# Substitutions in an antibody Fv against a DUF3764 family protein

The starting design is an antibody Fv that sits against a DUF3764 family protein from an Ignavibacteriota bacterium, mainly through CDR-H3, CDR-L1 and CDR-L2. Nothing here is measured in a lab: both the structures and the outcomes are computed predictions.

Target sequence: MITIVFSHGVKDFTEWKKVYDANAEHRAKAGVNVTGLYQSVDDPNMVTIIGNVPSVEDFNNFNSDPELISEMQKAGVTGIPEVKILNKVE

Starting design: VH: EVQLQQSGPELVKPGASVKISCKTSGYTFTSYIIYWVKQSLGKSLEWIGGNNARNGKTTYKQFFKGKATLTVDKSSSTAYMELRSLTSEDSAVYYCAREMIYLPIAFDFWGQGTSVTVSS VL: DIVMTQSQKFMSTSVGDRVSVTCKSSQNIGFALAWYQQKPGQSPKALIYSAALRASGVPDHFTGSGSGTDFTLTISNVQSADLAEYFCQQTKSDPRTFGGGTKLEIK

The predicted pose of the binder on its target:
Amino acid sequence: MITIVFSHGVKDFTEWKKVYDANAEHRAKAGVNVTGLYQSVDDPNMVTIIGNVPSVEDFNNFNSDPELISEMQKAGVTGIPEVKILNKVE
Amino acid sequence: EVQLQQSGPELVKPGASVKISCKTSGYTFTSYIIYWVKQSLGKSLEWIGGNNARNGKTTYKQFFKGKATLTVDKSSSTAYMELRSLTSEDSAVYYCAREMIYLPIAFDFWGQGTSVTVSS
Amino acid sequence: DIVMTQSQKFMSTSVGDRVSVTCKSSQNIGFALAWYQQKPGQSPKALIYSAALRASGVPDHFTGSGSGTDFTLTISNVQSADLAEYFCQQTKSDPRTFGGGTKLEIK
């Protein structure tokens, strides 16, 4: 079990959030458990997702899923994401 | 601000060696692989190899094994490429670029390039 | 090694036009494809990752599509600033490989 901190831009948070909510089952099937969803205080269209996945391989498989890529494009995801892959210590 | 600053142009004779530096700033150096790319005049981009800044592991395109040596210095956040036994075929612009170790989707930042000219 | 082929070496177009740059891979690479723009005298700049997603600061008139072996970069409403060479790159495996490039000229 590893923790992912994943940040990217969106064109419009409200429209992105609709797509995000609609994909809850897709995330669950991939073993992705989101523990927090955040907006930057300086830019509400900069989103950070914190969640847990079973492994780095599961994370890579989820992010390369054709259906997810199509939904990210429809949702208005912009920019190359930043990612941190973490082991929980406490 | 992310920056990859490469060392200046090199004019050298055949048989010599050069060592190109790529000093990085504005990000966590050990979260990325530094890749090196060759571009000869009027030609495409040619991948030379990469150096994982976290663990020092290197990969090379077969053609460049024995020609290039890639190293990183974590304390200065700097990557290096040494090219040896230079010939006129080594004349090119050389780029460093970065890619996330755990999300290998693109070379998102590139250095400005280092021109190497090998002439007699 | 995965061979990336851009069959068009040169393309000439006018401001306001729509152009498509194609790229083929010798193997199925899924969505593991990036596009780069290189303006004269500059280093390459990332445009598209994962075949279809725009890099930071890239205008909406750049659109990536395709998967598997056939990929397209579409530039709608071409602007004079789009004068550049465009390269595809597979990101599936080492050695990373680039297409031969497509030079876009604005007449």

The prefixes H: and L: mark the binder's heavy and light chains, and unprefixed residues belong to the target. Numbering runs sequentially along each chain, without an antibody scheme.

In CDR-H3, H:Tyr102 rests on Val56 and Ile85, while H:Leu103 meets Phe6, Pro81 and Val83. The light chain covers a helix, with L:Phe31 against Pro66 and Ile69, L:Ala52 against Gln73, and L:Leu53 against Met72 and Gln73.

The framework residue L:Tyr49 lies along the target loop from Gly79 to Pro81 and hydrogen-bonds to the Gly79 backbone. L:Ala55 touches Ile80. L:Arg54 makes a backbone-to-backbone hydrogen bond with Gly79, and its positive charge sits near that of Lys11. Each mutant is compared with the baseline, meaning the best design so far.

## H:Y102F/L:Y49F

H:Y102F/L:Y49F appears, in the prediction, to impair binding. Both substitutions remove a hydroxyl and keep the ring. H:Phe102 still rests on Val56 and Ile85, and H:Ile105 gains contact with Ile80. L:Phe49 stays along the loop but cannot hydrogen-bond to Gly79. That loss may contribute, although this mutant cannot separate the two substitutions. The starting design remains the baseline.

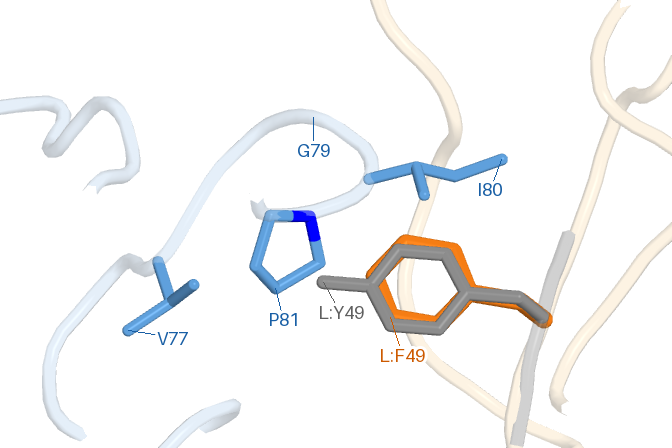
L:Y49F is shown with the old side chain in gray, the new one in orange, and target residues Val77, Gly79, Ile80 and Pro81 in blue. The close-ups each come from a single predicted structure, whose polar contacts are dashed; some don't hold up in repeat predictions, and the text doesn't count them.

## L:F31I

Here's what L:F31I does to this binder: it raises predicted affinity. The isoleucine in CDR-L1 keeps the phenylalanine's contacts with Pro66 and Ile69 and adds Ser64. L:Ser50 and L:Leu53 now reach Ile69 too. A smaller, branched hydrophobic side chain plausibly lets the light chain settle more closely against the helix. L:F31I enters the baseline.

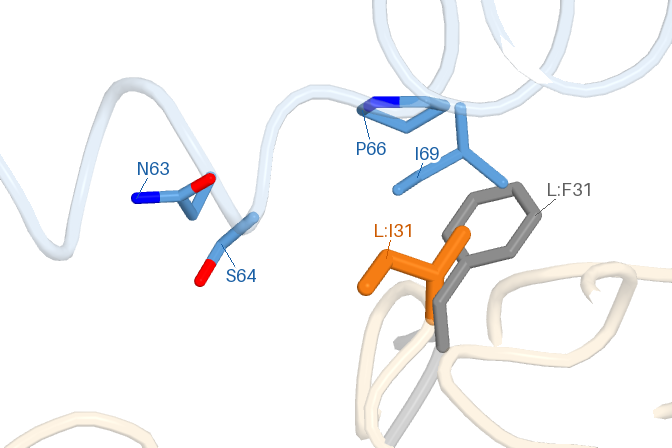
L:F31I is shown with target residues Asn63, Ser64, Pro66 and Ile69.

## L:R54S/L:S56N

The binder bearing L:R54S/L:S56N is predicted to stick to the target better than the baseline. L:Ser54 keeps the bond to Gly79, which uses only backbone atoms. Further along CDR-L2, L:Ser56 only grazes Gly79 and Ile80, whereas the longer L:Asn56 hydrogen-bonds to the Ile80 backbone.

The new bond is a reasonable explanation. Removing a positive charge might also help, though the arginine's closeness to Lys11 is seen in the starting design and not in the baseline used here. Neither substitution can take sole credit, and both are carried forward.

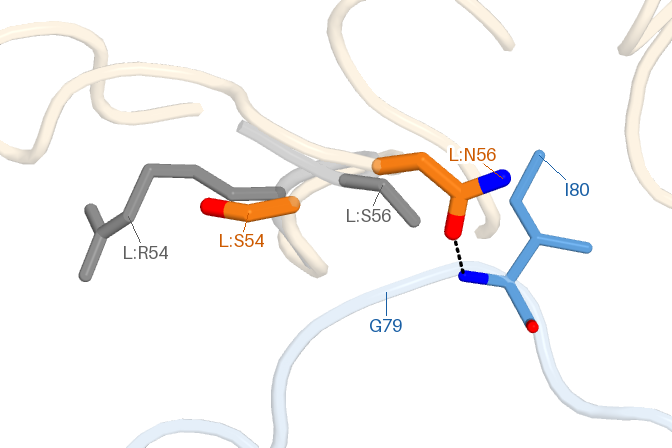
L:R54S/L:S56N is shown beside target residues Gly79 and Ile80.

## L:S54D/L:A55V

Mutant L:S54D/L:A55V is computed to be affinity-lowering. L:Asp54 retains the backbone bond with Gly79, L:Val55 touches Ile80 as the alanine does, and L:Asn56 gains contact with Gly79. These contacts do not explain the decline. The added charge or the bulkier, branched valine could be responsible, and neither is kept.

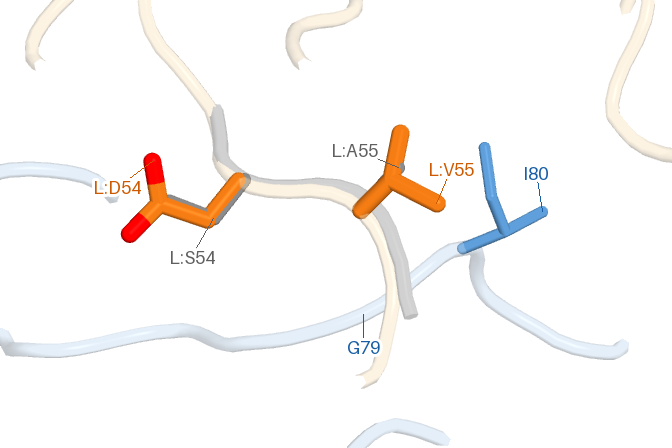
L:S54D/L:A55V is shown beside target residues Gly79 and Ile80.

## H:L103Y

With H:L103Y, the modelled binder is likely tighter than the baseline. In that baseline, H:Leu103 contacts Phe59, Asn63, Pro81 and Val83. Tyrosine holds all of these and also reaches Phe6, suggesting that a broad aromatic ring spans this largely hydrophobic patch more fully.

Other residues gain as well. The H:Tyr102 backbone hydrogen-bonds to Asn60, and both H:Ile105 and L:Asn56 settle against Ile80. H:L103Y joins the baseline.

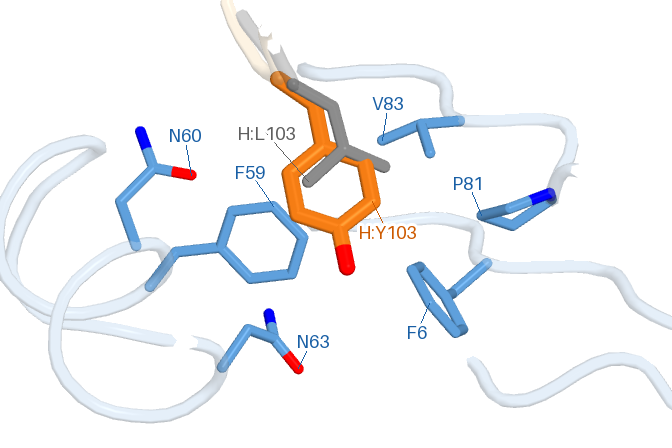
H:L103Y is shown among target residues Phe6, Phe59, Asn60, Asn63, Pro81 and Val83.

## L:Y49F/L:S54P

With L:Y49F/L:S54P, predicted binding holds about steady. L:Phe49 again keeps the ring contacts and loses the hydrogen bond to Gly79. L:Pro54 preserves its own backbone bond with Gly79 and adds contact with Thr78, while L:Asn56 shifts its packing from Ile80 to Gly79. The proline may offset the missing hydroxyl, or the hydroxyl may matter little in this setting. The baseline is unchanged.

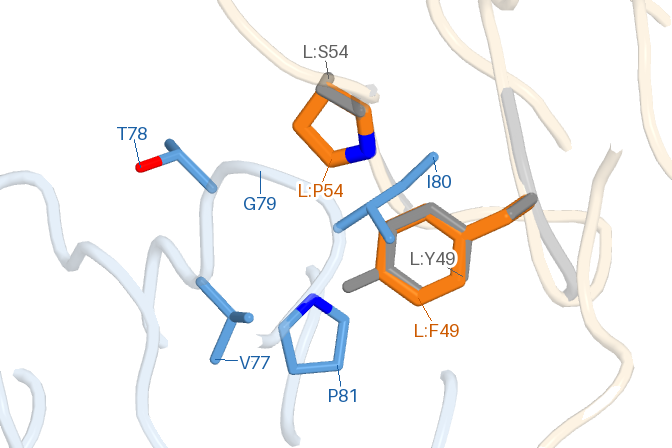
L:Y49F/L:S54P is shown along target residues Val77 to Pro81.

## H:Y102F/L:I31G

H:Y102F/L:I31G appears to weaken modelled binding. H:Phe102 reproduces the tyrosine's contacts with Val56 and Ile85 and its backbone bond to Asn60. L:Gly31, lacking a side chain, loses Pro66 and only brushes Ser64 and Ile69. The lost packing on the helix is the likelier cause, perhaps together with glycine's flexibility, but the pair does not isolate it. Neither substitution is kept.

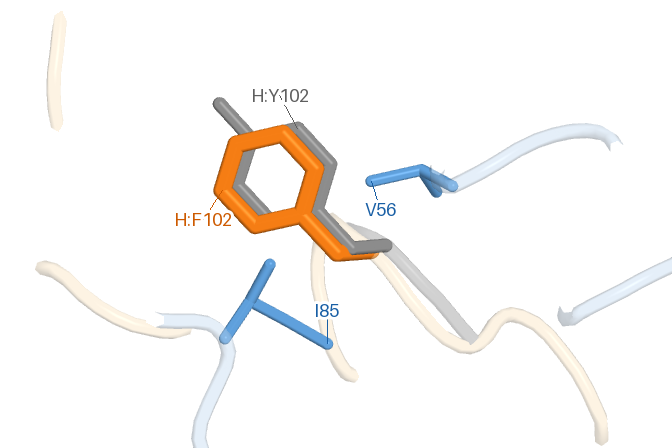
H:Y102F is shown with target residues Val56 and Ile85.

## L:S50F/L:L53Q

Here's what L:S50F/L:L53Q does: it sharply lowers predicted affinity. L:Phe50 keeps the serine's contact with Ile69 and adds Ser64. L:Gln53 still touches Ile69 and Gln73 and gains a hydrogen bond to the Gln73 backbone, but loses the leucine's contact with Met72. Elsewhere, H:Ile105 leaves Ile80, and the framework residue L:Gly64 loses its backbone bond to Gln73.

A polar amide probably suits Met72 less well than leucine does, and the bulky new ring may nudge the chains out of place. An added hydrogen bond need not pay for disturbed packing. The baseline stands.

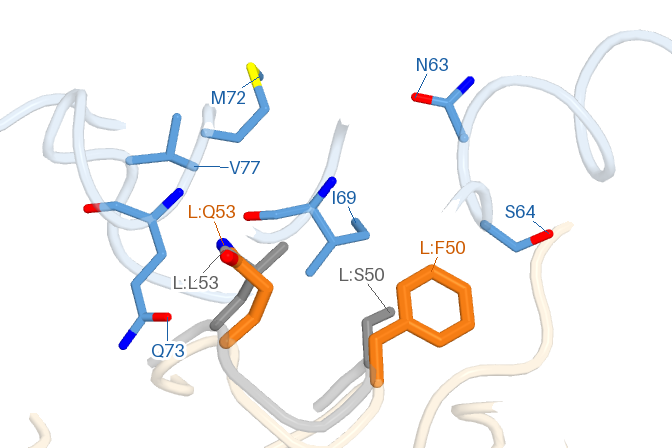
L:S50F/L:L53Q is shown with target residues including Ser64, Ile69, Met72 and Gln73.

## L:A52L

The binder bearing L:A52L is expected to hold the target about as well as the baseline. Leucine keeps the alanine's backbone bond to Gln73 and adds packing against Ile69, Ser70 and Gln73. More contact brings no clear benefit here, perhaps because this partly polar surface offers a hydrophobic side chain little reward. L:Ala52 stays.

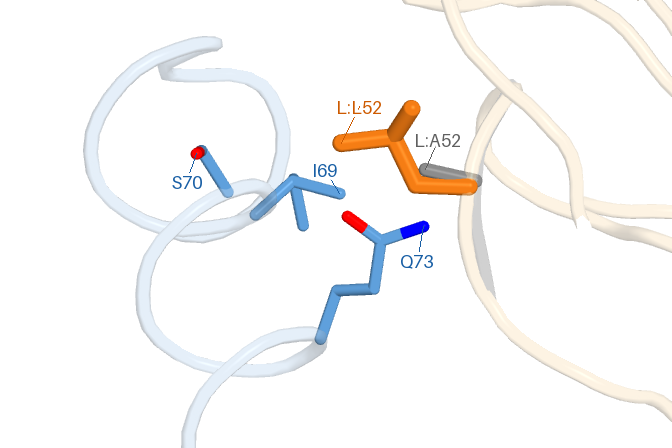
L:A52L is shown with target residues Ile69, Ser70 and Gln73.

## H:Y103R/H:I105K

Mutant H:Y103R/H:I105K is predicted to be strongly affinity-lowering. H:Arg103 gives up the tyrosine's packing on Phe6, Phe59, Asn63, Pro81 and Val83. It lies against Asn60 instead, with backbone hydrogen bonds to Asn60 and Asn63. H:Lys105 finds no lasting contact, whereas isoleucine covers Ile80 and Pro81.

H:Pro104 picks up Pro81, but H:Tyr102 loses its bond to Asn60 and L:Asn56 its packing on Ile80. Charged groups are costly to bury against nonpolar surfaces, which probably explains why both side chains leave their sites. Neither is carried forward.

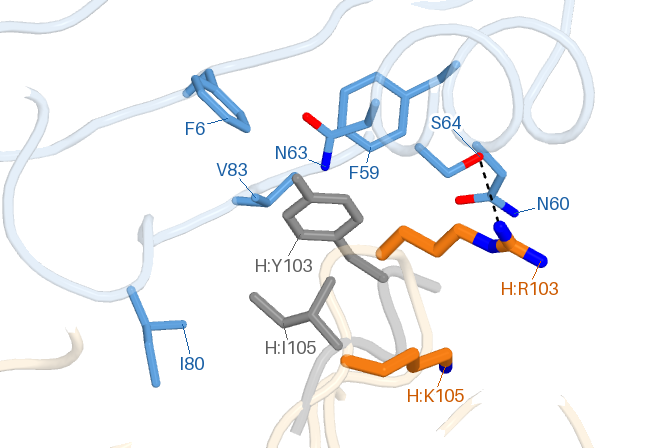
H:Y103R/H:I105K is shown with target residues including Phe6, Phe59, Asn60, Asn63, Ile80 and Val83.

## H:Y102F/L:S54A

With H:Y102F/L:S54A, computed binding is likely on par with the baseline. H:Phe102 keeps Val56, Ile85 and the backbone bond to Asn60, and L:Ala54 keeps the backbone bond with Gly79. Both positions lose a hydroxyl without losing a contact, which suggests that the ring and the backbone atoms do the work. The baseline stays as it is.

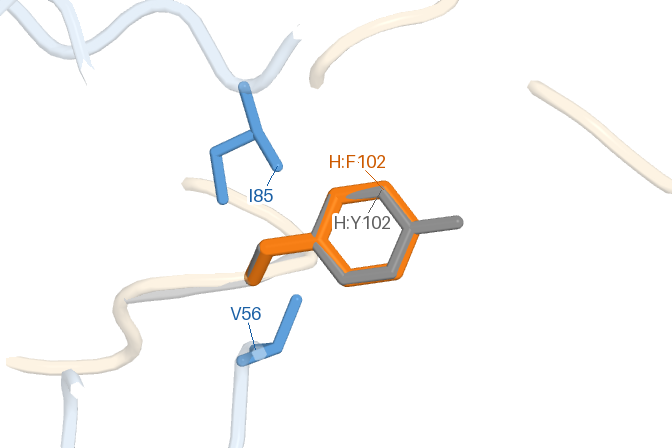
H:Y102F is shown beside target residues Val56 and Ile85.

## H:I105N

With H:I105N, predicted binding deteriorates. Isoleucine lies against Ile80 and Pro81, but asparagine only skims Ile80, and L:Asn56 also loses its packing there. The two side chains are broadly similar in size, so this single substitution points to a need for hydrophobic character. H:Ile105 is retained.

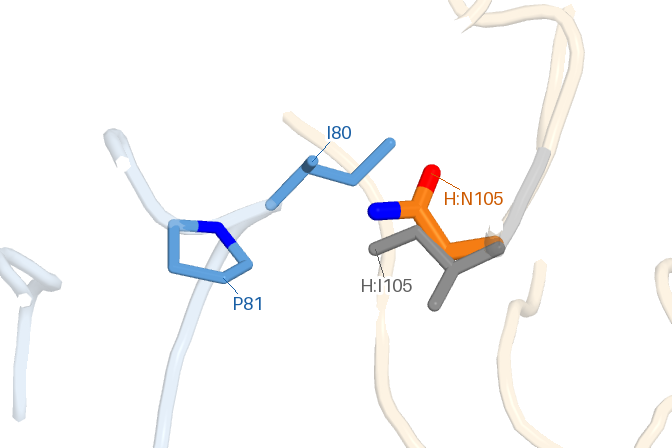
H:I105N is shown with target residues Ile80 and Pro81.

## L:S54D

L:S54D appears to have essentially no effect on predicted binding. The backbone bond with Gly79 persists, as it does with arginine, serine, proline and alanine. This makes valine the likelier cause of the decline with L:S54D/L:A55V, although that pair is modelled on a baseline without H:L103Y. L:Ser54 stays.

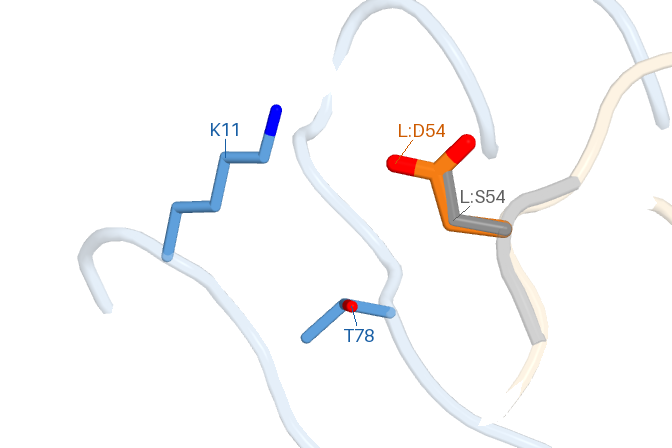
L:S54D is shown with target residues Lys11 and Thr78.

## L:Y49V/L:L53Y

Here's what L:Y49V/L:L53Y does: it greatly reduces computed affinity. The binder adopts a different pose. L:Val49 has no stable hold on the target, losing the tyrosine's loop packing and its bond to Gly79. L:Tyr53 touches Gln73 and hydrogen-bonds to its backbone, but gives up Ile69 and Met72. Valine may be too short for the loop and tyrosine too large for the helix site, though their effects cannot be separated. Neither is kept.

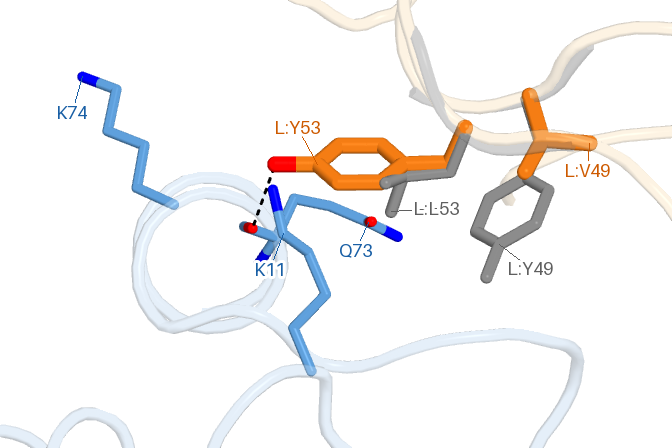
L:Y49V/L:L53Y is shown with the old binder laid onto the new pose, near target residues Lys11, Gln73 and Lys74.

## H:Y103K

The binder bearing H:Y103K is predicted to stick far worse than the baseline. Lysine still reaches Phe6, Pro81 and Val83 but loses Phe59 and Asn63. The gains that accompany H:L103Y also vanish: the H:Tyr102 bond to Asn60, and the packing of H:Ile105 and L:Asn56 on Ile80. A flexible, charged chain seems a poor replacement for a ring that both fills this patch and steadies the surrounding interface. H:Tyr103 stays.

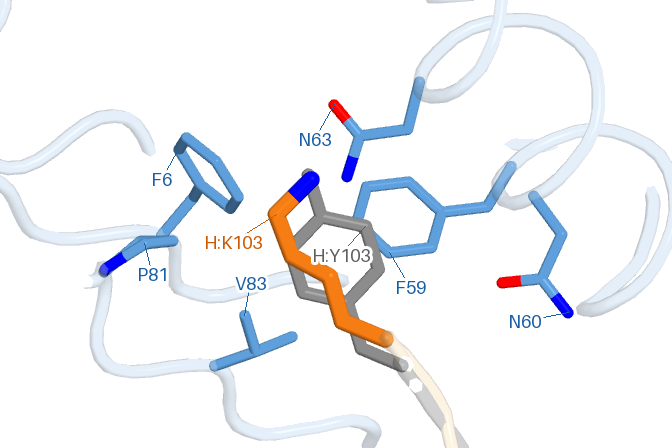
H:Y103K is shown among target residues Phe6, Phe59, Asn60, Asn63, Pro81 and Val83.

## The final design

The best design carries H:L103Y/L:F31I/L:R54S/L:S56N. It is predicted to bind far better than the starting design, and its interface is modelled with confidence. Supporting contacts include H:Met100 on Val83, H:Asp108 on Ile80, and a salt bridge between the framework residue L:Asp60 and Lys11.

Final design: VH: EVQLQQSGPELVKPGASVKISCKTSGYTFTSYIIYWVKQSLGKSLEWIGGNNARNGKTTYKQFFKGKATLTVDKSSSTAYMELRSLTSEDSAVYYCAREMIYYPIAFDFWGQGTSVTVSS VL: DIVMTQSQKFMSTSVGDRVSVTCKSSQNIGIALAWYQQKPGQSPKALIYSAALSANGVPDHFTGSGSGTDFTLTISNVQSADLAEYFCQQTKSDPRTFGGGTKLEIK

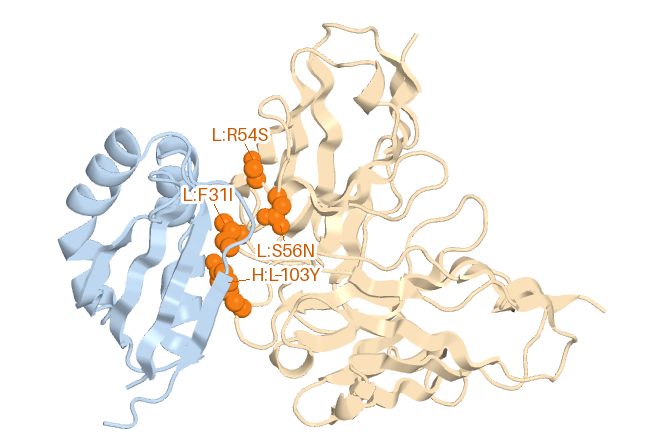
The whole final complex is shown with the target in pale blue, the binder in pale orange, and the side chains that differ from the start as orange spheres.

## What this target wants from a binder

In CDR-H3, the predictions favor aromatic and hydrophobic side chains. H:Tyr103 spans the patch around Phe6 and Phe59, H:Ile105 covers Ile80 and Pro81, and H:Tyr102 sets a ring on Val56 and Ile85, with its hydroxyl seemingly optional. On the helix around Ile69, they favor medium-sized aliphatic residues, L:Ile31 and L:Leu53, alongside the small L:Ser50.

Along the loop from Gly79 to Pro81, they favor packing combined with hydrogen bonds to the target backbone, as L:Tyr49 and L:Asn56 provide. L:Ala55 is probably best left small. Position L:54 binds through its backbone and tolerates varied side chains, while leucine at L:52 offers no clear gain.

The predictions argue against positive charge at H:103 and polar residues at H:105. With less certainty, because the substitutions come in pairs, they also argue against removing the side chain at L:31, losing the ring at L:49, adding bulk at L:50, or replacing L:Leu53 with a polar or larger residue.